# Fitting an antibody Fv to the antibiotic biosynthesis monooxygenase of Acidithrix ferrooxidans

The site on this monooxygenase posed a problem of mixed chemistry. A loop rich in small residues and prolines ran between a helix and a strand, with aromatic and charged side chains nearby. An antibody had to cover nonpolar surface there while satisfying any backbone groups it took away from water. All structures were models, and whether a substitution raised, lowered or preserved binding was decided by computation rather than measurement.

Target sequence: MAIKVLFEFKLNENAIDQGKKKLSEILVDTRAFDGCVSVEVVADLKDATHYVLLETWRSKEHYFAYGKWRAGDGATDLGTFFSAPPAISLFEITDI

Starting Fv: VH: EVQLQQSGPELVKPGASVKVSCKASGYKFTDYFMYWVKQNHGESLEWIAYINPGNGNKFYNQKFQGKATVTLDKSSSTAFMHLNSLTSEDSAVYYCARHFFFLDFWGQGTLVTVSA VL: QAVVTQESALTTSPGETVTLTCRSSTGAVGTRINRNWVQEKPDHLFSGLIGVADYRMPGVPARFSGSLTGDKAVLTITGAQTEDEAIYFCALSNIELLVFGGGTKLTVL

Predicted structure:
């Protein structure tokens, strides 16, 4: 069952451009990963440091396989640009 | 293999200070937030602070502002927590824990005992 | 500030299914609040069990599962084993919040 993932984070105020560039590089592999349907990057209109990745995955299991890969061989330094720990939420996509 | 090795137990007098160390290995230290957690005598847990070793950003639980100070040594992959002006209420076990999808790996704990 | 409430103690037997619950003083636990579970075994041995979106940490046995039931976070142990005797803490978090429950001491007899 396809899911929507919200990956929410805040970039360090003095590293916004660097963090965006790093994220763009990282997302190449994310978008190519088995089960990734799409990734949209949105910025909070009220807080220029606040971003959300709107991700669509073919299933929860595909997303967890991606997560496991990022925990090991796929690890990145994206976290070095964060001002706070990120938050992740998963949603079922409905036919409404 | 991810490991967090904490410094040994501390027995100190009221009014003293203590510095707890947490040495990380088996992963890239700068890529993950590090949390500090207090386990009280009643086995309850309270978060104290977190720090991002990649950029030095830190944030304190309001209850521990002025009590705890967190710092880093990136060259040794070590996080530190300094507790000042100790009282018997600070007697507890203190943990460091790495954040990935939550607090996945924890140090072994450092017992701090404040005794007259 | 939110208070997170758990059962103080539960007793089960090997092979039984047991559920531990976790609720917040500020309302129902929803999908926007991350539901996390950690295990404390004897001698202060802590490890993460369940994280964001009920993700089971690598190496955690499949008998452990996280869910939402009746607007509460639930940890289910399907077919409890004697080695599951431990203290289980839930934690509720979002980007700006982290609150631990008081812990549930599980006895397996």

Antibody residues carry H: or L: for the heavy or light chain, and target residues have no prefix. Numbering is sequential along each chain. Each mutant was built on the best design so far, the template, and compared with it.

## H:Asn55Asp and H:Phe100Gln

Binding with H:Asn55Asp and H:Phe100Gln was predicted to worsen. In CDR-H2, H:Asn55 had hydrogen-bonded to the backbone of Thr80 and Phe82, whereas the aspartate, which cannot donate to a carbonyl, bonded to Asn12 instead. In CDR-H3, H:Phe100 had rested on the helical Ala71, which glutamine only grazed. Either loss could have been responsible, and the pair was dropped.

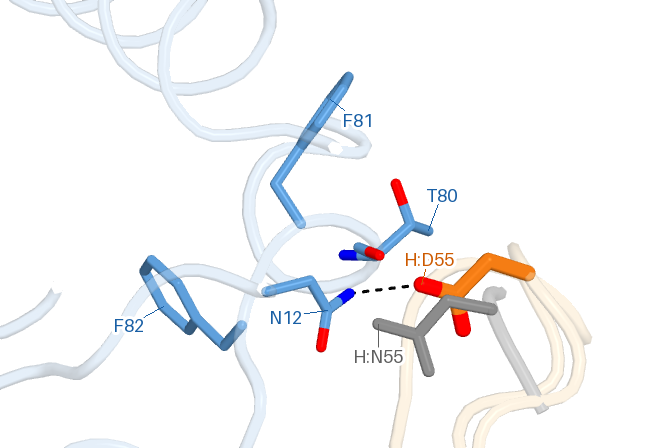
H:Asn55Asp near Asn12, Thr80 and Phe82, with the old side chain gray, the new one orange and target residues blue. The close-ups each come from a single predicted structure, whose polar contacts are dashed; the description keeps to bonds found in a majority of the models.

## H:Phe33Ser

The modeling suggested that H:Phe33Ser greatly loosened binding. The CDR-H1 phenylalanine had lain across Phe82, Ser83, Ala84 and Pro85 of the target loop. With serine, no reliable pose emerged, presumably because a small polar group could not replace that broad nonpolar face.

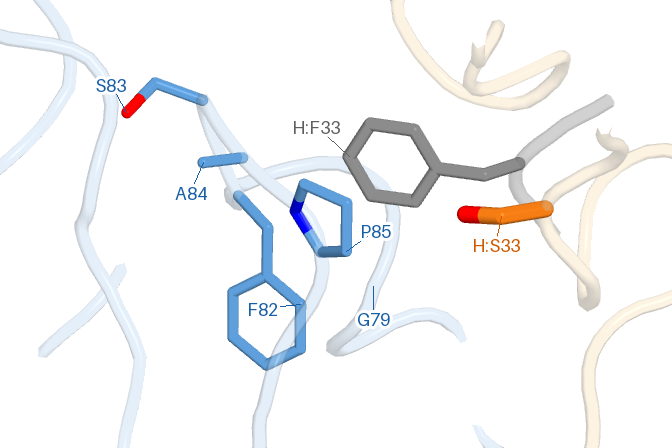
H:Phe33Ser beside the target from Phe82 to Pro85.

## H:Phe100Trp

H:Phe100Trp came out about equivalent to the template in predicted binding. The indole kept the contact with Ala71 and also reached Arg70. There was evidently room for a larger ring but little to gain from it, so phenylalanine stayed.

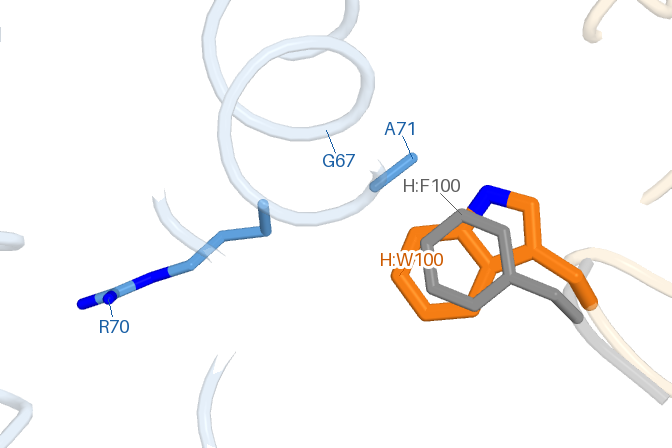
H:Phe100Trp with Gly67, Arg70 and Ala71.

## L:Thr31Ile

Computed binding held with L:Thr31Ile. The CDR-L1 threonine had only brushed Ser89 and Phe91 on the target strand, while isoleucine packed against Phe91. An aliphatic group suits an aromatic neighbor, but this contact was apparently too little to matter, and it was not adopted.

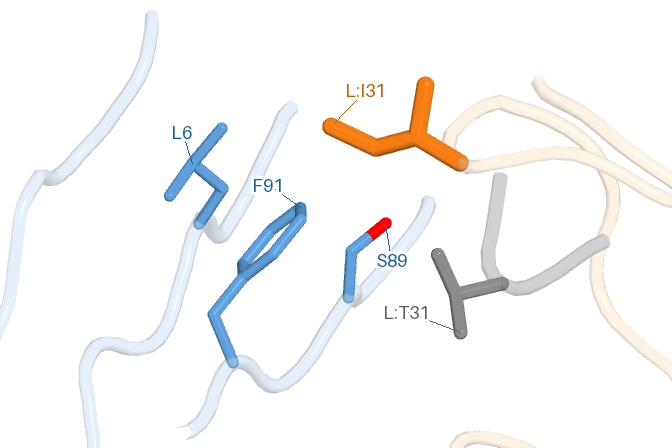
L:Thr31Ile with Leu6, Ser89 and Phe91.

## L:Ile95Met

The modeled complex indicated that L:Ile95Met tightened binding. This CDR-L3 position lay against Glu8, Phe9 and Lys10, and methionine kept those contacts while extending to Ala87. Its longer, flexible chain probably fitted between the strands better than branched isoleucine. Elsewhere, H:Tyr50 gained contact with Ala84 and H:Asn57 with Ser83, although the salt bridge from L:Glu96 to Lys10 was lost. This mutant became the template.

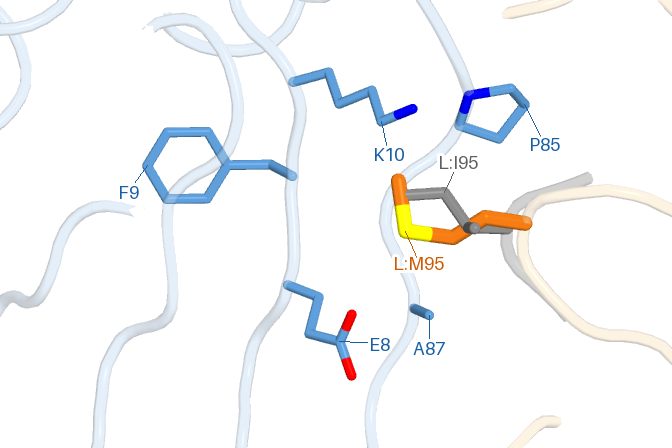
L:Ile95Met with Glu8, Phe9, Lys10 and Ala87.

## H:Tyr35Val

Against the new template, H:Tyr35Val was predicted to be roughly equivalent. The CDR-H1 tyrosine had touched Pro85, and valine made no persistent contact with the target. Meanwhile L:Asn34 gained a hydrogen bond to the Pro86 backbone and packing on Ala87, which may have compensated. The template kept its tyrosine.

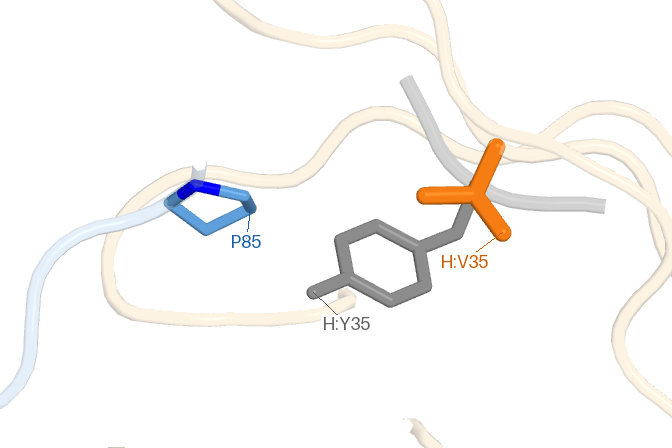
H:Tyr35Val beside Pro85.

## H:Phe33Pro

Predicted binding fell sharply with H:Phe33Pro. Proline retained no stable hold on the stretch from Phe82 to Pro85. H:Asn57 also left Ser83 and L:Met95 left Lys10, against a new bond from L:Asn34 to the Ile88 backbone. Nonpolar character alone seemed insufficient here without the reach of the phenyl ring.

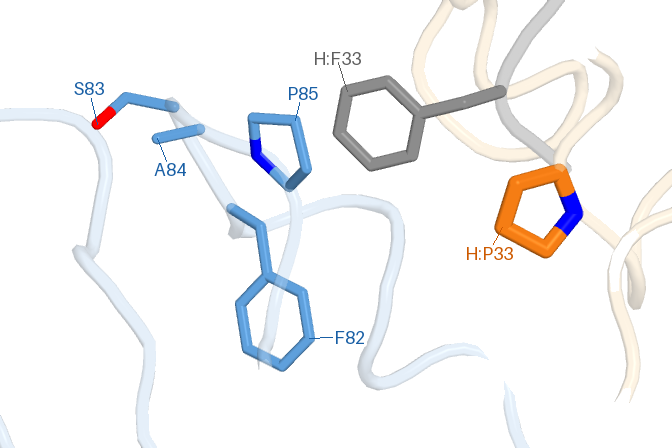
H:Phe33Pro beside Phe82, Ser83, Ala84 and Pro85.

## H:Phe33Val and H:Phe100Leu

The calculations suggested that H:Phe33Val with H:Phe100Leu loosened binding severely. The rings that had covered the target loop and Ala71 both gave way to smaller aliphatic groups, and the complex could not be placed with confidence. The earlier results at H:33 made valine the natural suspect, but this mutant could not separate the substitutions.

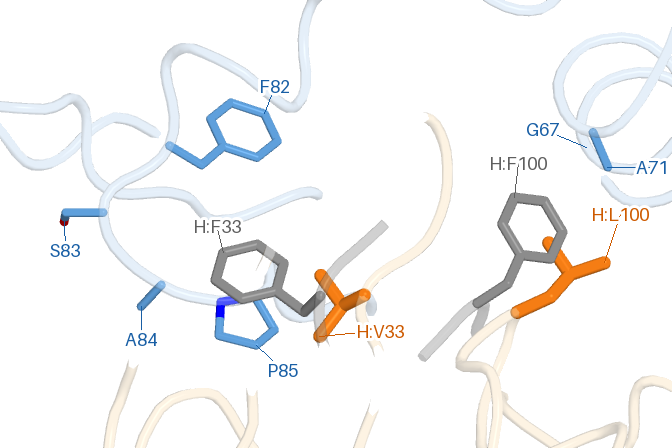
H:Phe33Val and H:Phe100Leu with Ala71 and the target from Phe82 to Pro85.

## H:Asp31Lys and L:Met95Tyr

H:Asp31Lys with L:Met95Tyr was computed to be weaker than the template. In CDR-H1, the aspartate had only skimmed Thr76, Asp77 and Thr80, while lysine packed on Thr76 and Asp77 and formed a salt bridge with the latter. Tyrosine, however, kept only Ala87, giving up methionine's contacts with Glu8, Phe9 and Lys10. That loss may have outweighed the new charge pair, though neither substitution was tested alone.

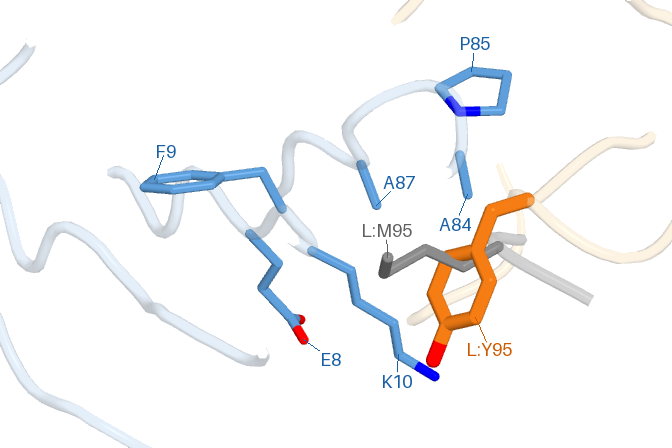
L:Met95Tyr with Glu8, Phe9, Lys10 and Ala87.

## H:Tyr50Lys

Binding with H:Tyr50Lys was predicted to worsen greatly. The CDR-H2 tyrosine had covered Ala84 and Pro85, but lysine reached only Pro85, and H:Phe59 replaced H:Asn57 against Ser83. Exchanging a ring for a charge beside this nonpolar stretch probably cost both packing and solvation.

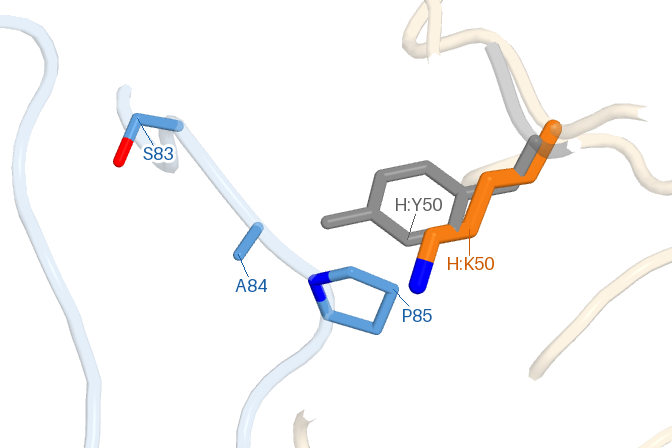
H:Tyr50Lys with Ser83, Ala84 and Pro85.

## H:Gly54Ser

The model suggested that H:Gly54Ser loosened binding. Glycine had made only glancing contact with Thr80, whereas serine packed on it and hydrogen-bonded to its backbone. The contacts therefore did not explain the result. Possibly this part of CDR-H2 needed a backbone conformation that glycine adopts more easily.

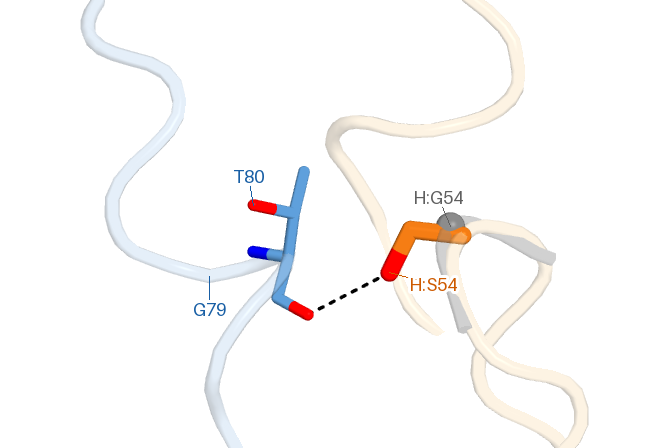
H:Gly54Ser beside Gly79 and Thr80.

## H:Asn57Val and L:Thr31Pro

H:Asn57Val with L:Thr31Pro was predicted to be stronger than the template. In CDR-H2, valine gave up asparagine's hydrogen bond to Asn12 but stayed against Ser83. Proline kept the packing that threonine by then made on Phe91, and its backbone gained a hydrogen bond to Ser89, perhaps because the ring steadied CDR-L1. The salt bridge between L:Glu96 and Lys10 returned, while L:Met95 lost Ala87. Neither substitution could be credited alone, and both entered the template.

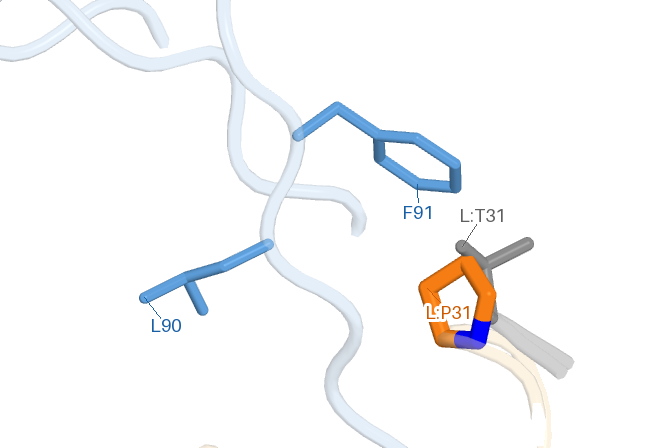
L:Thr31Pro beside Leu90 and Phe91.

## H:Phe100Leu

Modeled binding improved with H:Phe100Leu. Where phenylalanine had rested on Ala71, leucine packed against Gly79, Phe82 and Pro86, suggesting that its compact, branched shape suited the nonpolar surface along the loop. The pose shifted too: H:Tyr50 bonded to the Ser83 backbone, H:Asn55 and H:Val57 settled against Asn12, and L:Ala53 left Leu90. Leucine was carried forward. Although the template had since changed, this result further implicated H:Phe33Val in the earlier double mutant.

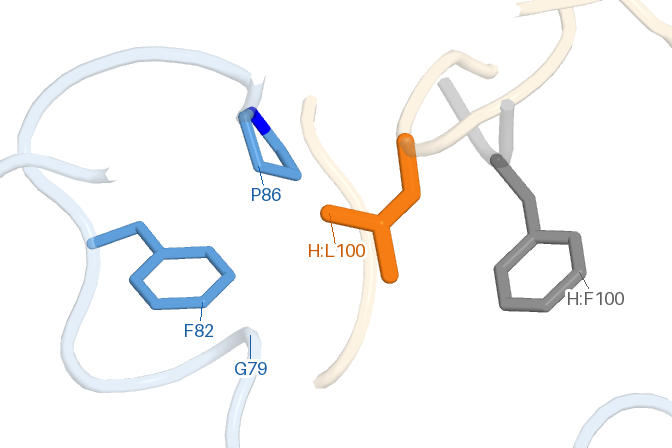
H:Phe100Leu with Gly79, Phe82 and Pro86, the old binder laid onto the new pose.

## L:Arg32His and L:Asn34Ala

The predicted complex indicated that L:Arg32His with L:Asn34Ala loosened binding. Arginine had formed a salt bridge with Glu8 and leaned on Phe91, but the shorter, mostly neutral histidine scarcely reached Ser89. Asparagine had bonded to the backbone of Pro86 and Ile88 and touched Ala87, none of which alanine maintained. Several heavy-chain contacts with Ser83 and Asn12 also lapsed, though L:Ala53 regained Leu90. The polar grip of CDR-L1 seemed to matter, but each residue's share was unresolved.

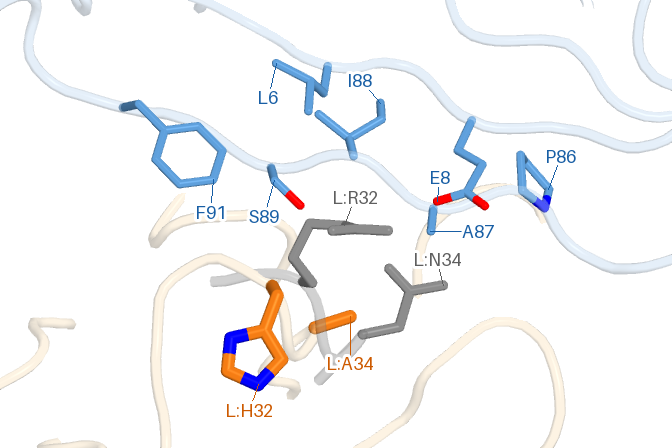
L:Arg32His and L:Asn34Ala with Glu8, Pro86, Ala87, Ile88 and Phe91.

## H:Phe101Tyr

H:Phe101Tyr was about equivalent to the template in computed binding. Either ring at this CDR-H3 position packed on Phe7, Pro86 and Ile88, and the hydroxyl found no partner on the target. The backbone bond from L:Pro31 to Ser89 disappeared without evident penalty. Phenylalanine was retained.

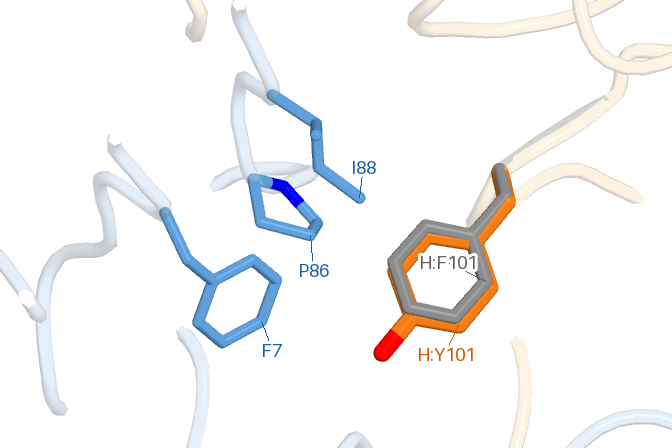
H:Phe101Tyr with Phe7, Pro86 and Ile88.

## H:Leu100His

Binding with H:Leu100His was predicted to deteriorate sharply. Histidine abandoned Gly79, Phe82 and Pro86 for Ala71, and the CDR-H2 contacts that had arrived with leucine vanished, although L:Ala53 recovered Leu90 and L:Met95 recovered Ala87. The polar imidazole was probably a poor match for the surface leucine had covered, and like the earlier rings it lay against the helix instead.

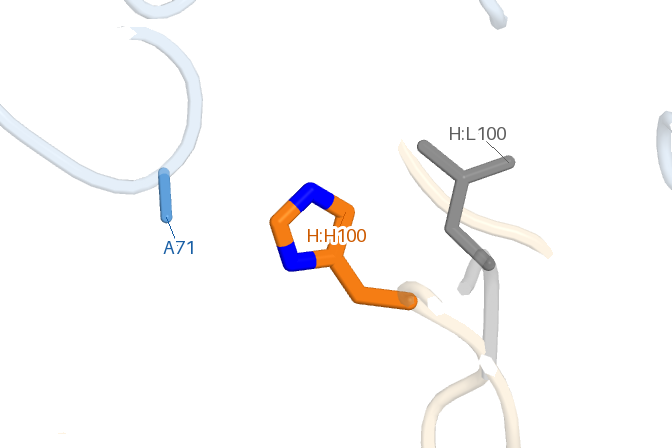
H:Leu100His beside Ala71, the old binder laid onto the new pose.

## H:Tyr50Met

The modeling suggested that H:Tyr50Met loosened binding. Methionine preserved the packing on Ala84 and Pro85 but lost tyrosine's hydrogen bond to the Ser83 backbone, and L:Glu96 slipped off Ala84. The penalty was smaller than for lysine on an earlier template, consistent with a position that preferred an uncharged side chain, ideally a ring with a hydroxyl.

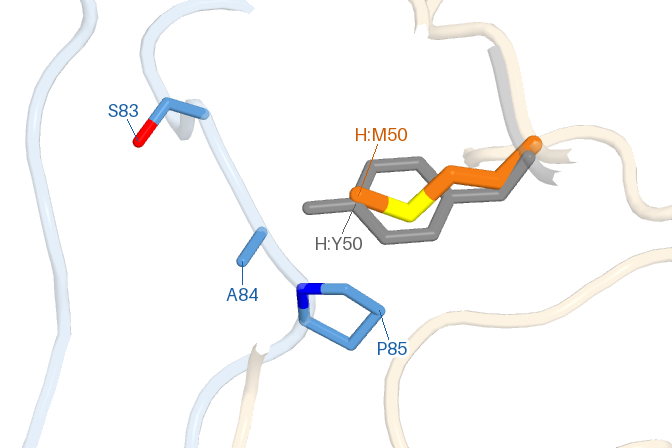
H:Tyr50Met with Ser83, Ala84 and Pro85.

## What the target wanted

The best design carried H:Asn57Val, H:Phe100Leu, L:Thr31Pro and L:Ile95Met. It was predicted to bind far better than the starting Fv, with a confidently modeled interface.

Final Fv: VH: EVQLQQSGPELVKPGASVKVSCKASGYKFTDYFMYWVKQNHGESLEWIAYINPGNGVKFYNQKFQGKATVTLDKSSSTAFMHLNSLTSEDSAVYYCARHLFFLDFWGQGTLVTVSA VL: QAVVTQESALTTSPGETVTLTCRSSTGAVGPRINRNWVQEKPDHLFSGLIGVADYRMPGVPARFSGSLTGDKAVLTITGAQTEDEAIYFCALSNMELLVFGGGTKLTVL

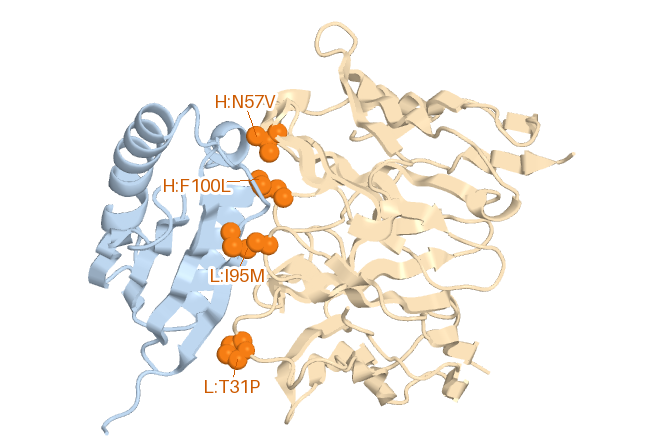
The final complex, with the target pale blue, the binder pale orange and side chains that differ from the start as orange spheres.

The predictions favored, above all, close nonpolar cover of the loop from Phe82 to Pro86. That meant phenylalanine at H:33, tyrosine at H:50, where it also bonded to the backbone, and leucine at H:100. Either phenylalanine or tyrosine served at H:101, while the ring at H:35 was dispensable when tested.

Along the strands, they favored flexible methionine at L:95, and proline at L:31 when paired with H:Val57. They also supported keeping H:Asn55 and L:Asn34 as partners for the target backbone and L:Arg32 opposite Glu8, although that evidence came from double mutants.

The models argued against small residues at H:33, lysine or methionine at H:50, histidine at H:100 and serine in place of H:Gly54. An added contact did not by itself ensure tighter predicted binding, and the gains came with modestly sized nonpolar side chains that appeared to fit the surface closely.